# Nanobody design against a Paenibacillus barstar family protein

The target was a barstar family protein from Paenibacillus.

Target sequence: MINNNIDLTLGQPYFYIKKGDLSEFTNLLWDLRRVNEQWIARLVRGTKCNTTENLFNEFSAVFQFPWYFGENWNAFDECINDFSWLNAESYVLFISNSEALLELNMESLVTFLNIMKNTIMEWEQDRDFGAMKTSPIPFKIIFHSTEGNAQKVINKFQELGIDLVII

Starting nanobody, numbered sequentially: QVQLQESGGGLVQAGGSLRLSCAASGRTDSIHYMGWFRQAPGTEREFVAAITTKIGRTYYADSVKGRFTISIDKAKNTVYLQMNSLKPEDTAVYYCAAITGRRSKNAEDYWGQGTQVTVSS

The predicted pose of the binder on its target:
């Protein structure tokens, strides 16, 4: 079932933005969690992801990356595409204050968004790979921005190939 | 382009051990998994073991758990399969694979020529 115009089924849209108060954004997170316990909805704080190092720390804590996580983009990519320790029927990534996300390193923002776009598409594939057989799982990203910053975030992401659906 | 060179197959008595190696060369940065599959005559190719190339997470078929160990030397882009307590039913051609598609059937995966493992009773 679609709640608040968010489609948690396979396929587009993949990327959403909610403008306004952070409290309304976190209420949406809790509303989604109440619908189905098999949906994993996690909040990453954009204000804690202003640098690449800070982003790795926040994601590692939020998604419980393995202790041997090497804190580089290759290791990040492997972890976000594995999640064998976080089995779910759907993954929903909430990112608050997206105006602050990697604000100190645009090259990392491009890398991050490309990884996430590819990640979502790969999670929607299936593969019969013996003991590693997988089924398609929807992976959606919901960004938050304050009203004053929202249009800048939308424009910036569009220039980077990410079309945000406003909710 | 990825090239795979396998070695280490052979003939061994039941209960014995062998160690297979697979060295990858070429564009190895796109490889997400390396692993081993095997095929006995008249059967379908079956998964044996795999390892992720960046953080080293391992996966095993139920039929080999506890007996086989997969490992990777990231500096050499080489994967090893240590096979212990070998049984006649382990007899097969073992193929190394370099997997570029984590979840996609359409990704360009690479396969070795295969190495024969024969376990005599």
């Amino acid at each position: 079932m679609i709640n608040n115009n968010i489609d948690l089924t396979l396929g587009q849209p993949y990327f959403y933005i909610k403008k306004g108060d952070l409290s309304e954004f976190t209420n949406l997170l809790w509303d989604l969690r109440r619908v189905n316990e098999q949906w994993i909805a996690r909040l990453v704080r954009g204000t804690k992801c202003n640098t690449t190092e800070n982003l790795f720390n926040e994601f590692s804590a939020v998604f419980q990356f393995p202790w041997y996580f090497g804190e580089n983009w290759n290791a990040f990519d492997e972890c976000i595409n594995d999640f064998s320790w976080l089995n779910a029927e759907s993954y929903v990534l909430f990112i608050s204050n997206s105006e602050a996300l990697l604000e100190l390193n645009m090259e990392s923002l491009v890398t991050f968004l490309n990884i996430m776009k590819n990640t979502i598409m790969e999670w929607e594939q299936d593969r019969d790979f013996g003991a590693m057989k997988t089924s398609p799982i929807p992976f959606k990203i919901i960004f938050h921005s304050t009203e004053g910053n929202a249009q800048k975030v939308i424009n910036k992401f569009q220039e980077l190939g990410i079309d945000l659906v406003i909710i | 382009q990825v090239q795979l060179q396998e070695s280490g197959g052979g003939l061994v008595q039941a209960g014995g051990s062998l160690r297979l190696s697979c060295a990858a060369s070429g564009r190895t940065d796109s490889i997400h998994y390396m692993g081993w599959f095997r095929q006995a005559p008249g059967t379908e190719r079956e998964f044996v073991a795999a390892i992720t190339t960046k953080i080293g997470r391992t996966y095993y078929a139920d039929s080999v758990k506890g007996r086989f160990t997969i490992s990777i030397d990231k500096a050499k882009n080489t994967v090893y399969l240590q096979m212990n307590s070998l049984k006649p039913e382990d007899t097969a051609v073992y193929y190394c694979a370099a997997i570029t598609g984590r979840r996609s059937k359409n990704a360009e995966d690479y396969w070795g020529q295969g190495t024969q493992v024969t376990v005599s009773s």

All structures and effects on binding were computed rather than measured, with each verdict reflecting how a model rated the predicted interface.

## Variant 1: I55N

Binder I55, in CDR2, lay against target Y68, A75 and E78, with a backbone hydrogen bond to E78. Replacing it with asparagine was predicted to be harmful, so the starting design remained the template. The variant could not be placed reliably, perhaps because a polar amide suited this partly nonpolar patch poorly.

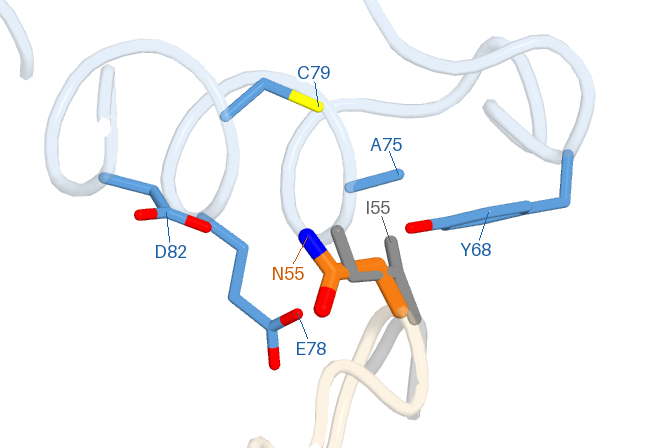
I55N overlaid on the template pose, with the old side chain gray, the new one orange and target Y68, A75 and E78 blue. Throughout, dashed lines are the polar contacts of just the one model drawn; a bond that most other predictions lack is treated as absent in the text.

## Variant 2: R103E/K105E

In the binder's CDR3, R103 touched target E122 and Q125, while K105 formed a salt bridge with target D126. The double charge reversal underperformed in silico. No dependable binding mode emerged. Repulsion from the acidic target residues was a plausible cause, though neither replacement was isolated.

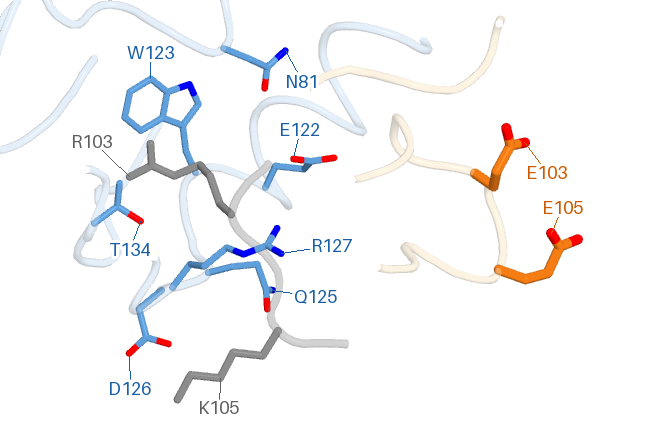
R103E/K105E overlaid on the template pose, near target E122, Q125 and D126.

## Variant 3: R57Y/I99L

Binder R57, in CDR2, made a salt bridge with target D82 and a hydrogen bond to S84; I99, in CDR3, touched target F129. The pair was predicted to boost binding and became the template. Y57 rested against target P66, S84 and W85, L99 kept the F129 contact, and binder Y59 gained a hydrogen bond to S84. Aromatic packing may have outweighed the lost salt bridge, although L99 could also have contributed.

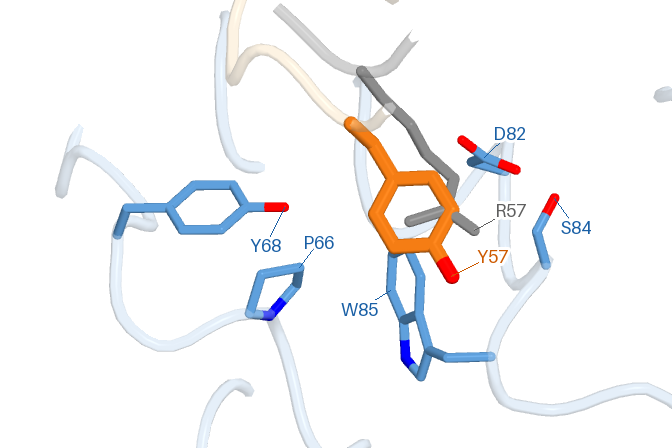
R57Y with target P66, D82, S84 and W85.

## Variant 4: A97L

Binder A97, at the base of CDR3, only grazed target F129. Leucine gave a predicted gain and was carried forward. L97 made no consistent target contact in this model, while binder S104 gained a hydrogen bond to target D126. The contacts at position 97 did not explain the gain; an indirect effect on loop shape was possible.

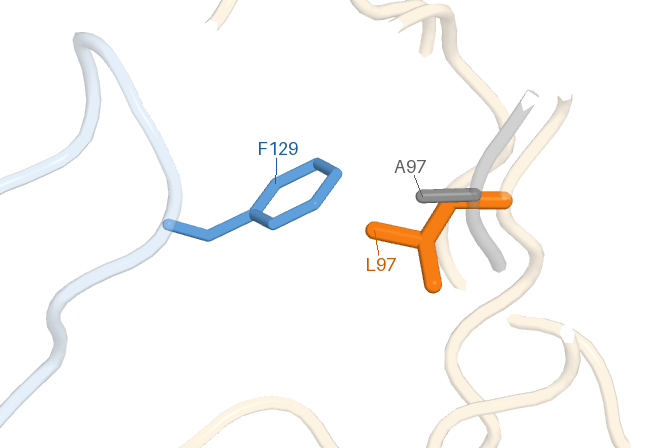
A97L with target F129.

## Variant 5: I55V/R103N

Binder I55 now sat among target P66, Y68, A75 and C79. Binder R103 hydrogen-bonded to the backbone of target N81 and E122 and lay along W123, Q125 and R127. Shortening both was predicted to diminish binding sharply. The complex was too uncertain to read, but valine may have underfilled its patch, and asparagine probably lacked arginine's reach.

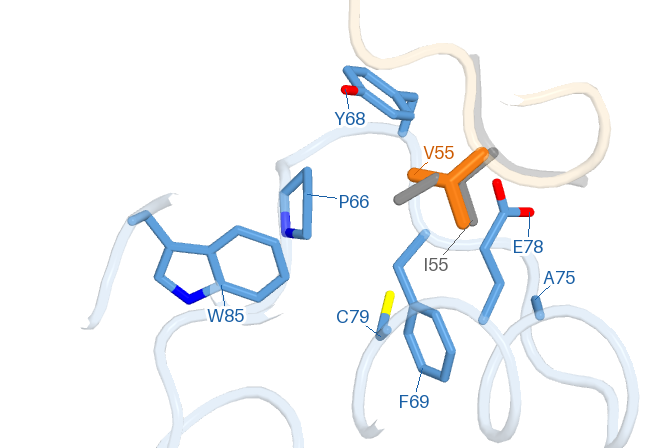
I55V with target P66, Y68, A75 and C79.

## Variant 6: L97A/S104R

Binder L97 had no regular target partner, while S104, also in CDR3, hydrogen-bonded to target D126 and the backbone of D128. The predicted effect was strongly negative. A97 touched target F129, and R104 lay against D126 and D128, keeping the backbone bond to D126 but losing serine's other hydrogen bonds. Both that loss and the reversal of the helpful A97L may have contributed.

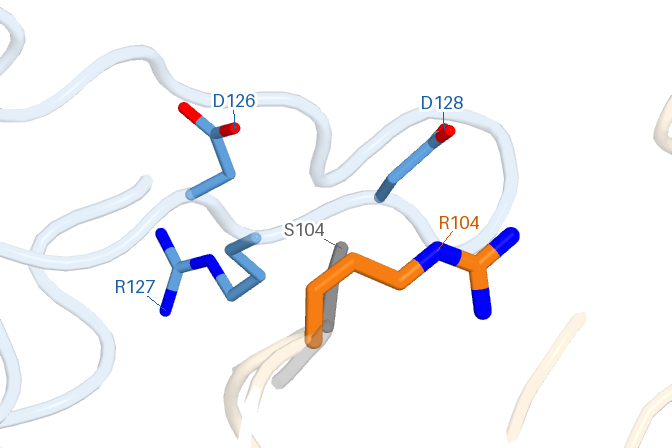
S104R with target D126, R127 and D128.

## Variant 7: Y33S

Binder Y33, in CDR1, leaned against target F129 and M132. Serine alone produced a large predicted loss. The model found no convincing placement, probably because such a small polar side chain could not replace the ring's packing against these hydrophobic residues.

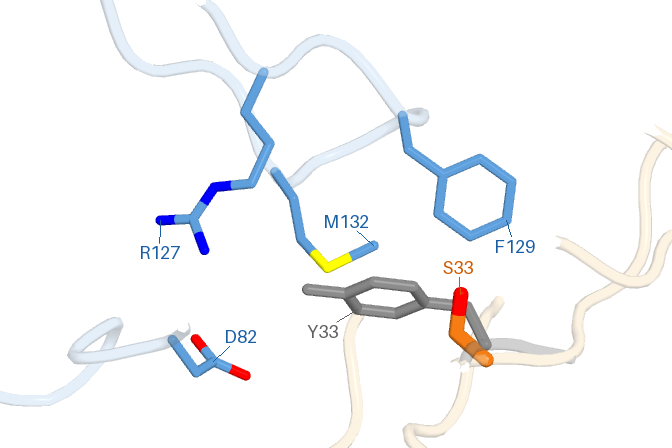
Y33S overlaid on the template pose, near target F129 and M132.

## Variant 8: T52Y/R103L

Binder T52, in CDR2, hydrogen-bonded to target E78, and R103 held the target backbone at N81 and E122. This variant underperformed badly in silico, and its contacts could not be assigned. Tyrosine may have crowded E78, while leucine's side chain could not donate hydrogen bonds.

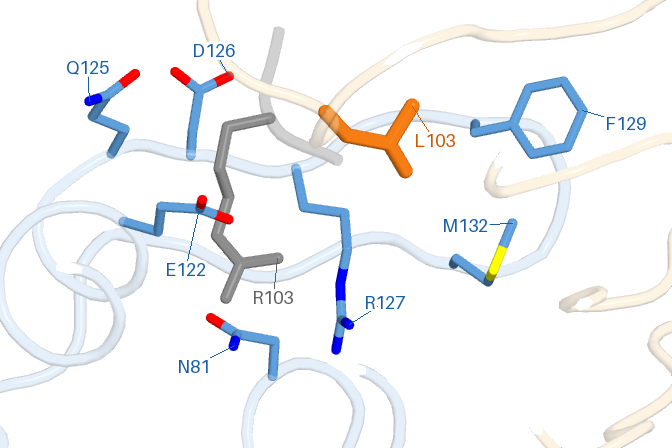
R103L overlaid on the template pose, near target N81, E122 and Q125.

## Variant 9: K105S/D109Y

By this stage binder K105 only brushed target Q125, and D109, also in CDR3, had no stable target contact. The replacements were predicted to be helpful, and both entered the template. S105 remained marginal, Y109 reached target F129, and binder I55 regained packing against target E78. Extra aromatic contact with F129 was a likely explanation, but the replacements were not tested separately.

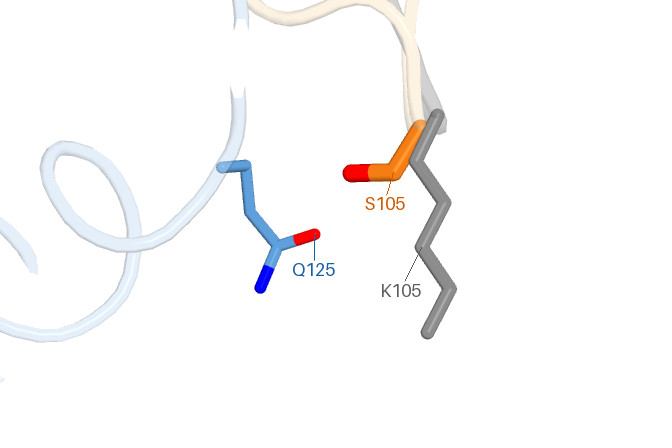
K105S with target Q125.

## Variant 10: Y33K/R103Y

Binder Y33 covered target F129 and M132, while R103 ran alongside target E122, W123, Q125 and R127. A large predicted loss followed, with no trustworthy arrangement of the complex. Lysine would have put a charge beside hydrophobic residues, and tyrosine probably could not reproduce arginine's bonds to the target backbone.

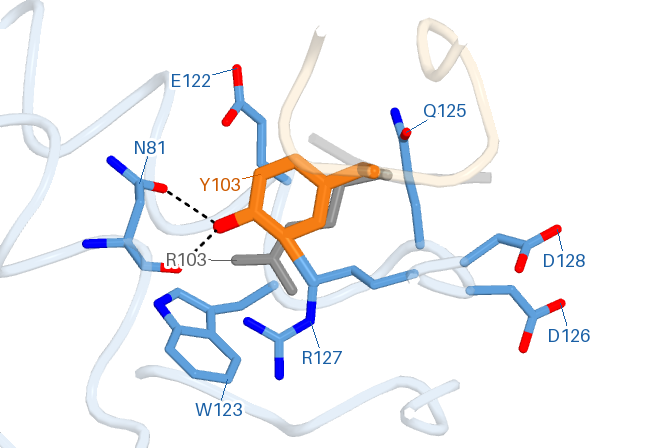
R103Y with target N81, E122, W123 and R127.

## Variant 11: L97V/R103E

In the current template, binder L97 touched target F129, and R103 still bonded to the target backbone. The combination was predicted to be very harmful, and its geometry was unresolved. Although R103 sat near the like charge of target R127, glutamate would have sacrificed those bonds and approached acidic E122. The shorter valine may have added to the loss.

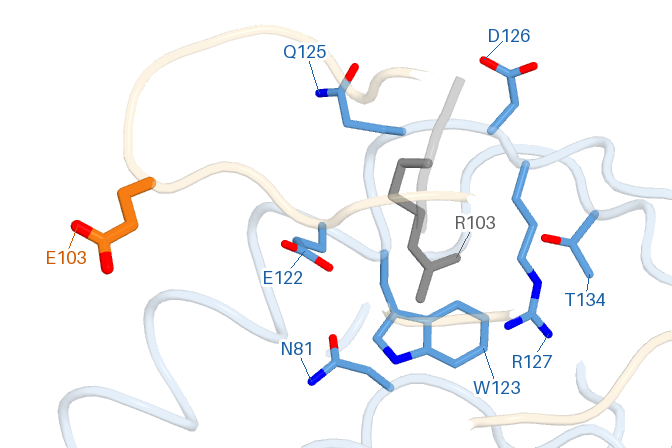
R103E overlaid on the template pose, near target N81, E122 and R127.

## Variant 12: T52I/L97N

Binder T52 offered a hydrogen bond to target E78, and L97 contacted target F129. Replacing both was predicted to diminish binding greatly. I52 touched target E78 and D82 without that bond, and N97 had no lasting contact. Binder H32 gained a hydrogen bond to E78, but T53 and K54 lost their backbone bonds to it, suggesting that CDR2's hold on this carboxylate had been disturbed.

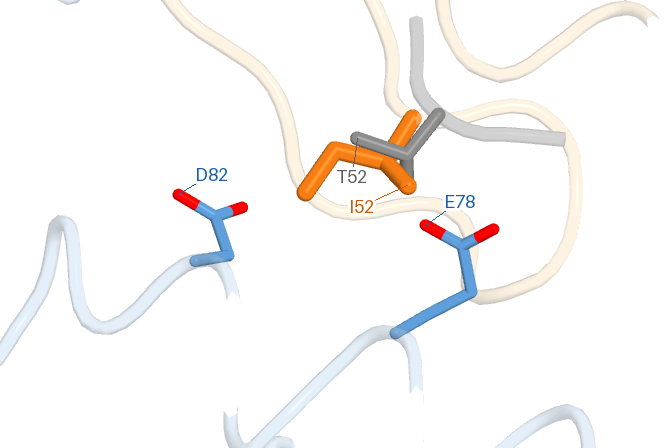
T52I with target E78 and D82.

## Variant 13: Y57A

Binder Y57 spanned target P66, S84 and W85. Trimming it to alanine had a strongly negative predicted effect. A57 merely skimmed target Y68. As a single replacement, this supported the inference that the ring's packing was an important part of the interface.

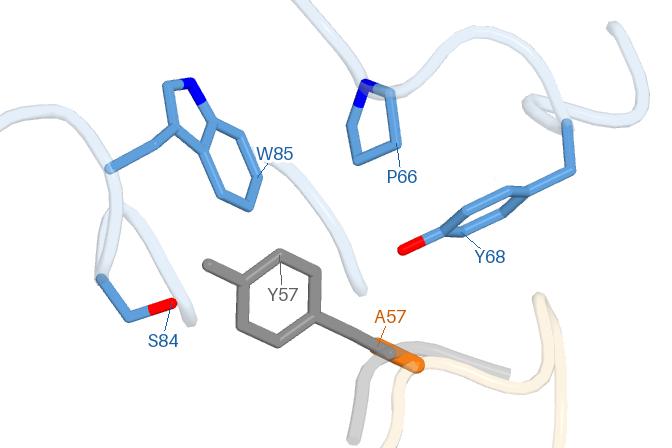
Y57A with target P66, Y68, S84 and W85.

## Variant 14: Y33R/Y59F

Binder Y33 contacted target F129 and M132; Y59, in CDR2, also touched M132 and hydrogen-bonded to target D82 and S84. In silico, the variant fell far below the template, leaving no reliable contacts to inspect. Arginine probably suited the hydrophobic patch poorly, and phenylalanine lacked the hydroxyl for those hydrogen bonds.

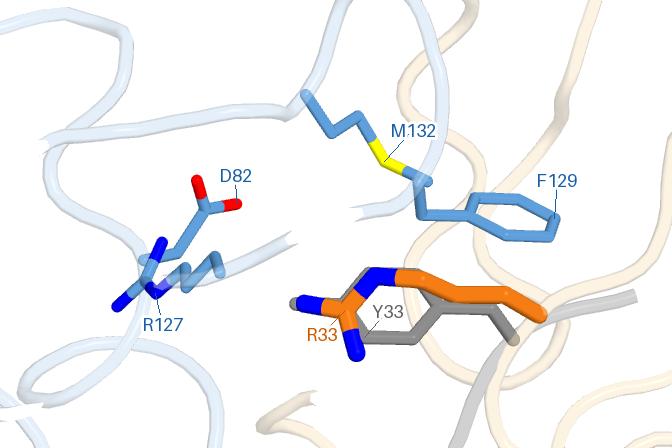
Y33R with target D82, R127, F129 and M132.

## Variant 15: R102T

Binder R102, in CDR3, formed salt bridges with target D77 and E122 and touched N81. Threonine was predicted to be very harmful. T102 made a hydrogen bond to E122, but the salt bridges disappeared, as did a bond between binder S104 and target D126. This acidic site appeared to need a long, positively charged side chain.

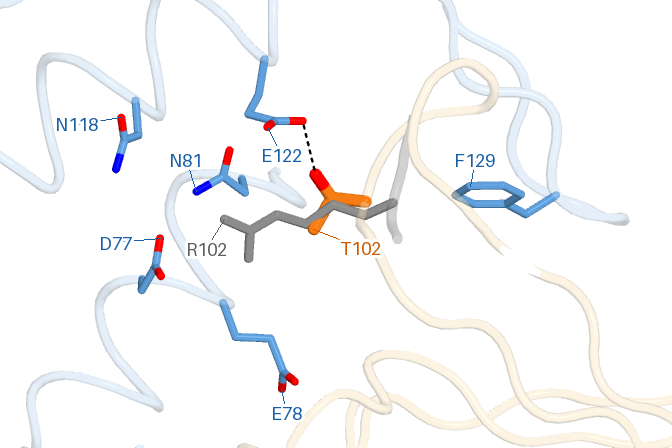
R102T with target D77, N81 and E122.

## Variant 16: G56F/Y59L

Binder G56, in CDR2, made only glancing contact with target Y68 and E78, while Y59 bonded to target D82 and S84. The result was a large predicted loss. F56 gained packing and a backbone hydrogen bond with Y68, but L59 retained only target M132, and binder T52 and T53 lost their bonds to E78. The new contacts apparently could not compensate for the broken polar network.

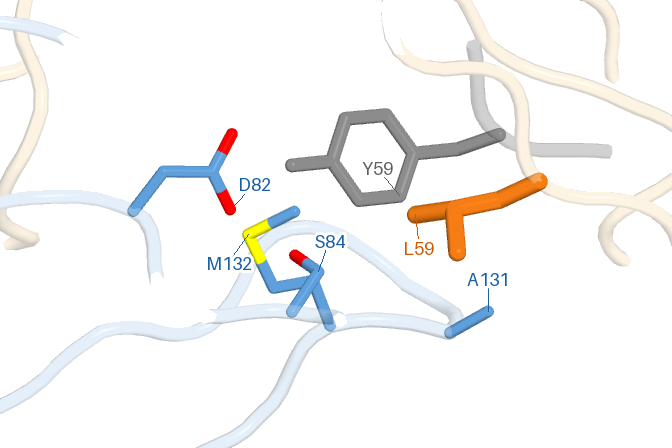
Y59L with target D82, S84 and M132.

## Variant 17: K54L/R103Y

Binder K54, in CDR2, touched target N74 and bonded to E78 through its backbone; R103 linked the target backbone at N81 and E122. This pair underperformed by a wide margin in silico, and its placement was uncertain. Losing R103 was the likelier cause, given the other variants lacking it, although a cost from K54L could not be excluded.

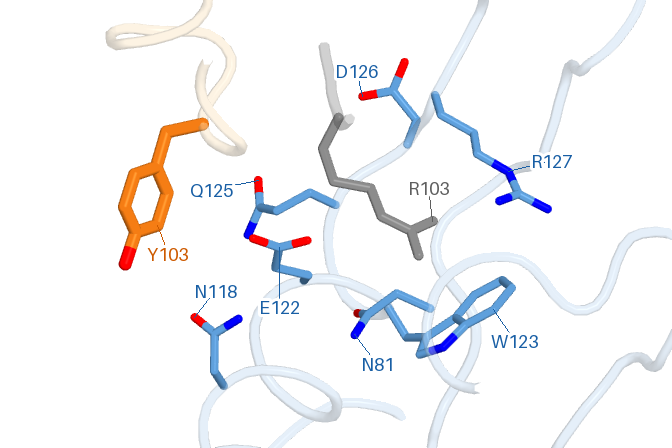
R103Y overlaid on the template pose, near target N81, E122 and W123.

## Variant 18: K54R/S104L

Binder K54 lay against target N74 and E78, and S104 bonded to target D126 through both backbone and side chain. The replacements were predicted to be harmless but brought no clear gain, so the template was unchanged. R54 reproduced lysine's contacts. L104 kept the backbone bond and rested against target D126 and D128, which may have offset losing the hydroxyl.

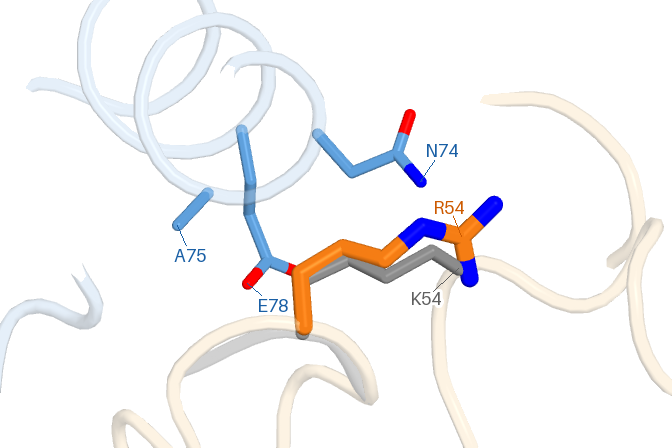
K54R with target N74, A75 and E78.

## Final design and target preferences

The best design was variant 9, carrying R57Y/A97L/I99L/K105S/D109Y. It far outperformed the starting nanobody in silico, and its interface was predicted with moderate confidence.

Final sequence: QVQLQESGGGLVQAGGSLRLSCAASGRTDSIHYMGWFRQAPGTEREFVAAITTKIGYTYYADSVKGRFTISIDKAKNTVYLQMNSLKPEDTAVYYCLALTGRRSSNAEYYWGQGTQVTVSS

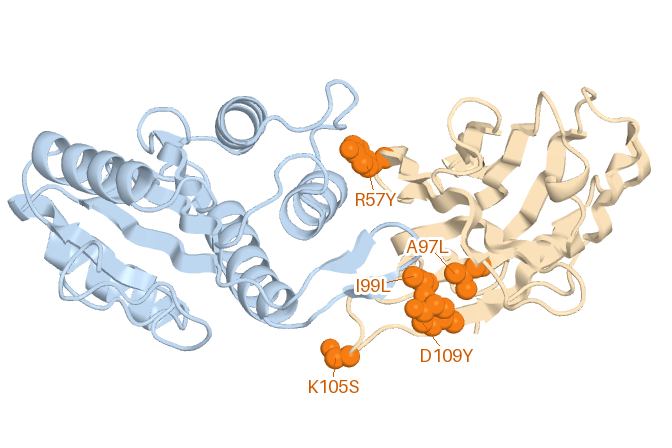
The final complex, with the target pale blue, the binder pale orange and side chains differing from the start shown as orange spheres.

The predictions favored hydrophobic cover for the target loop bearing F129 and M132. Binder Y33 had the clearest support, with L97, L99 and Y109 also surrounding F129. Around target P66, Y68 and W85, they favored isoleucine at binder position 55 and an aromatic ring at 57.

At the target's acidic helices, the preferred designs supplied well-placed hydrogen bond donors and positive charge: binder T52 and the CDR2 backbone for target E78, Y59 for target D82, and R102 for target D77 and E122. Arginine also appeared preferable at binder position 103, where it reached the target backbone. Every variant replacing it underperformed, although none changed it alone.

Binder positions 54, 104 and 105 tolerated some replacements. The predictions argued against shrinking Y33, Y57 or R102, making I55 polar, placing acidic side chains at the CDR3 tip, or trading the hydrogen bonds to target E78 and D82 for hydrophobic bulk.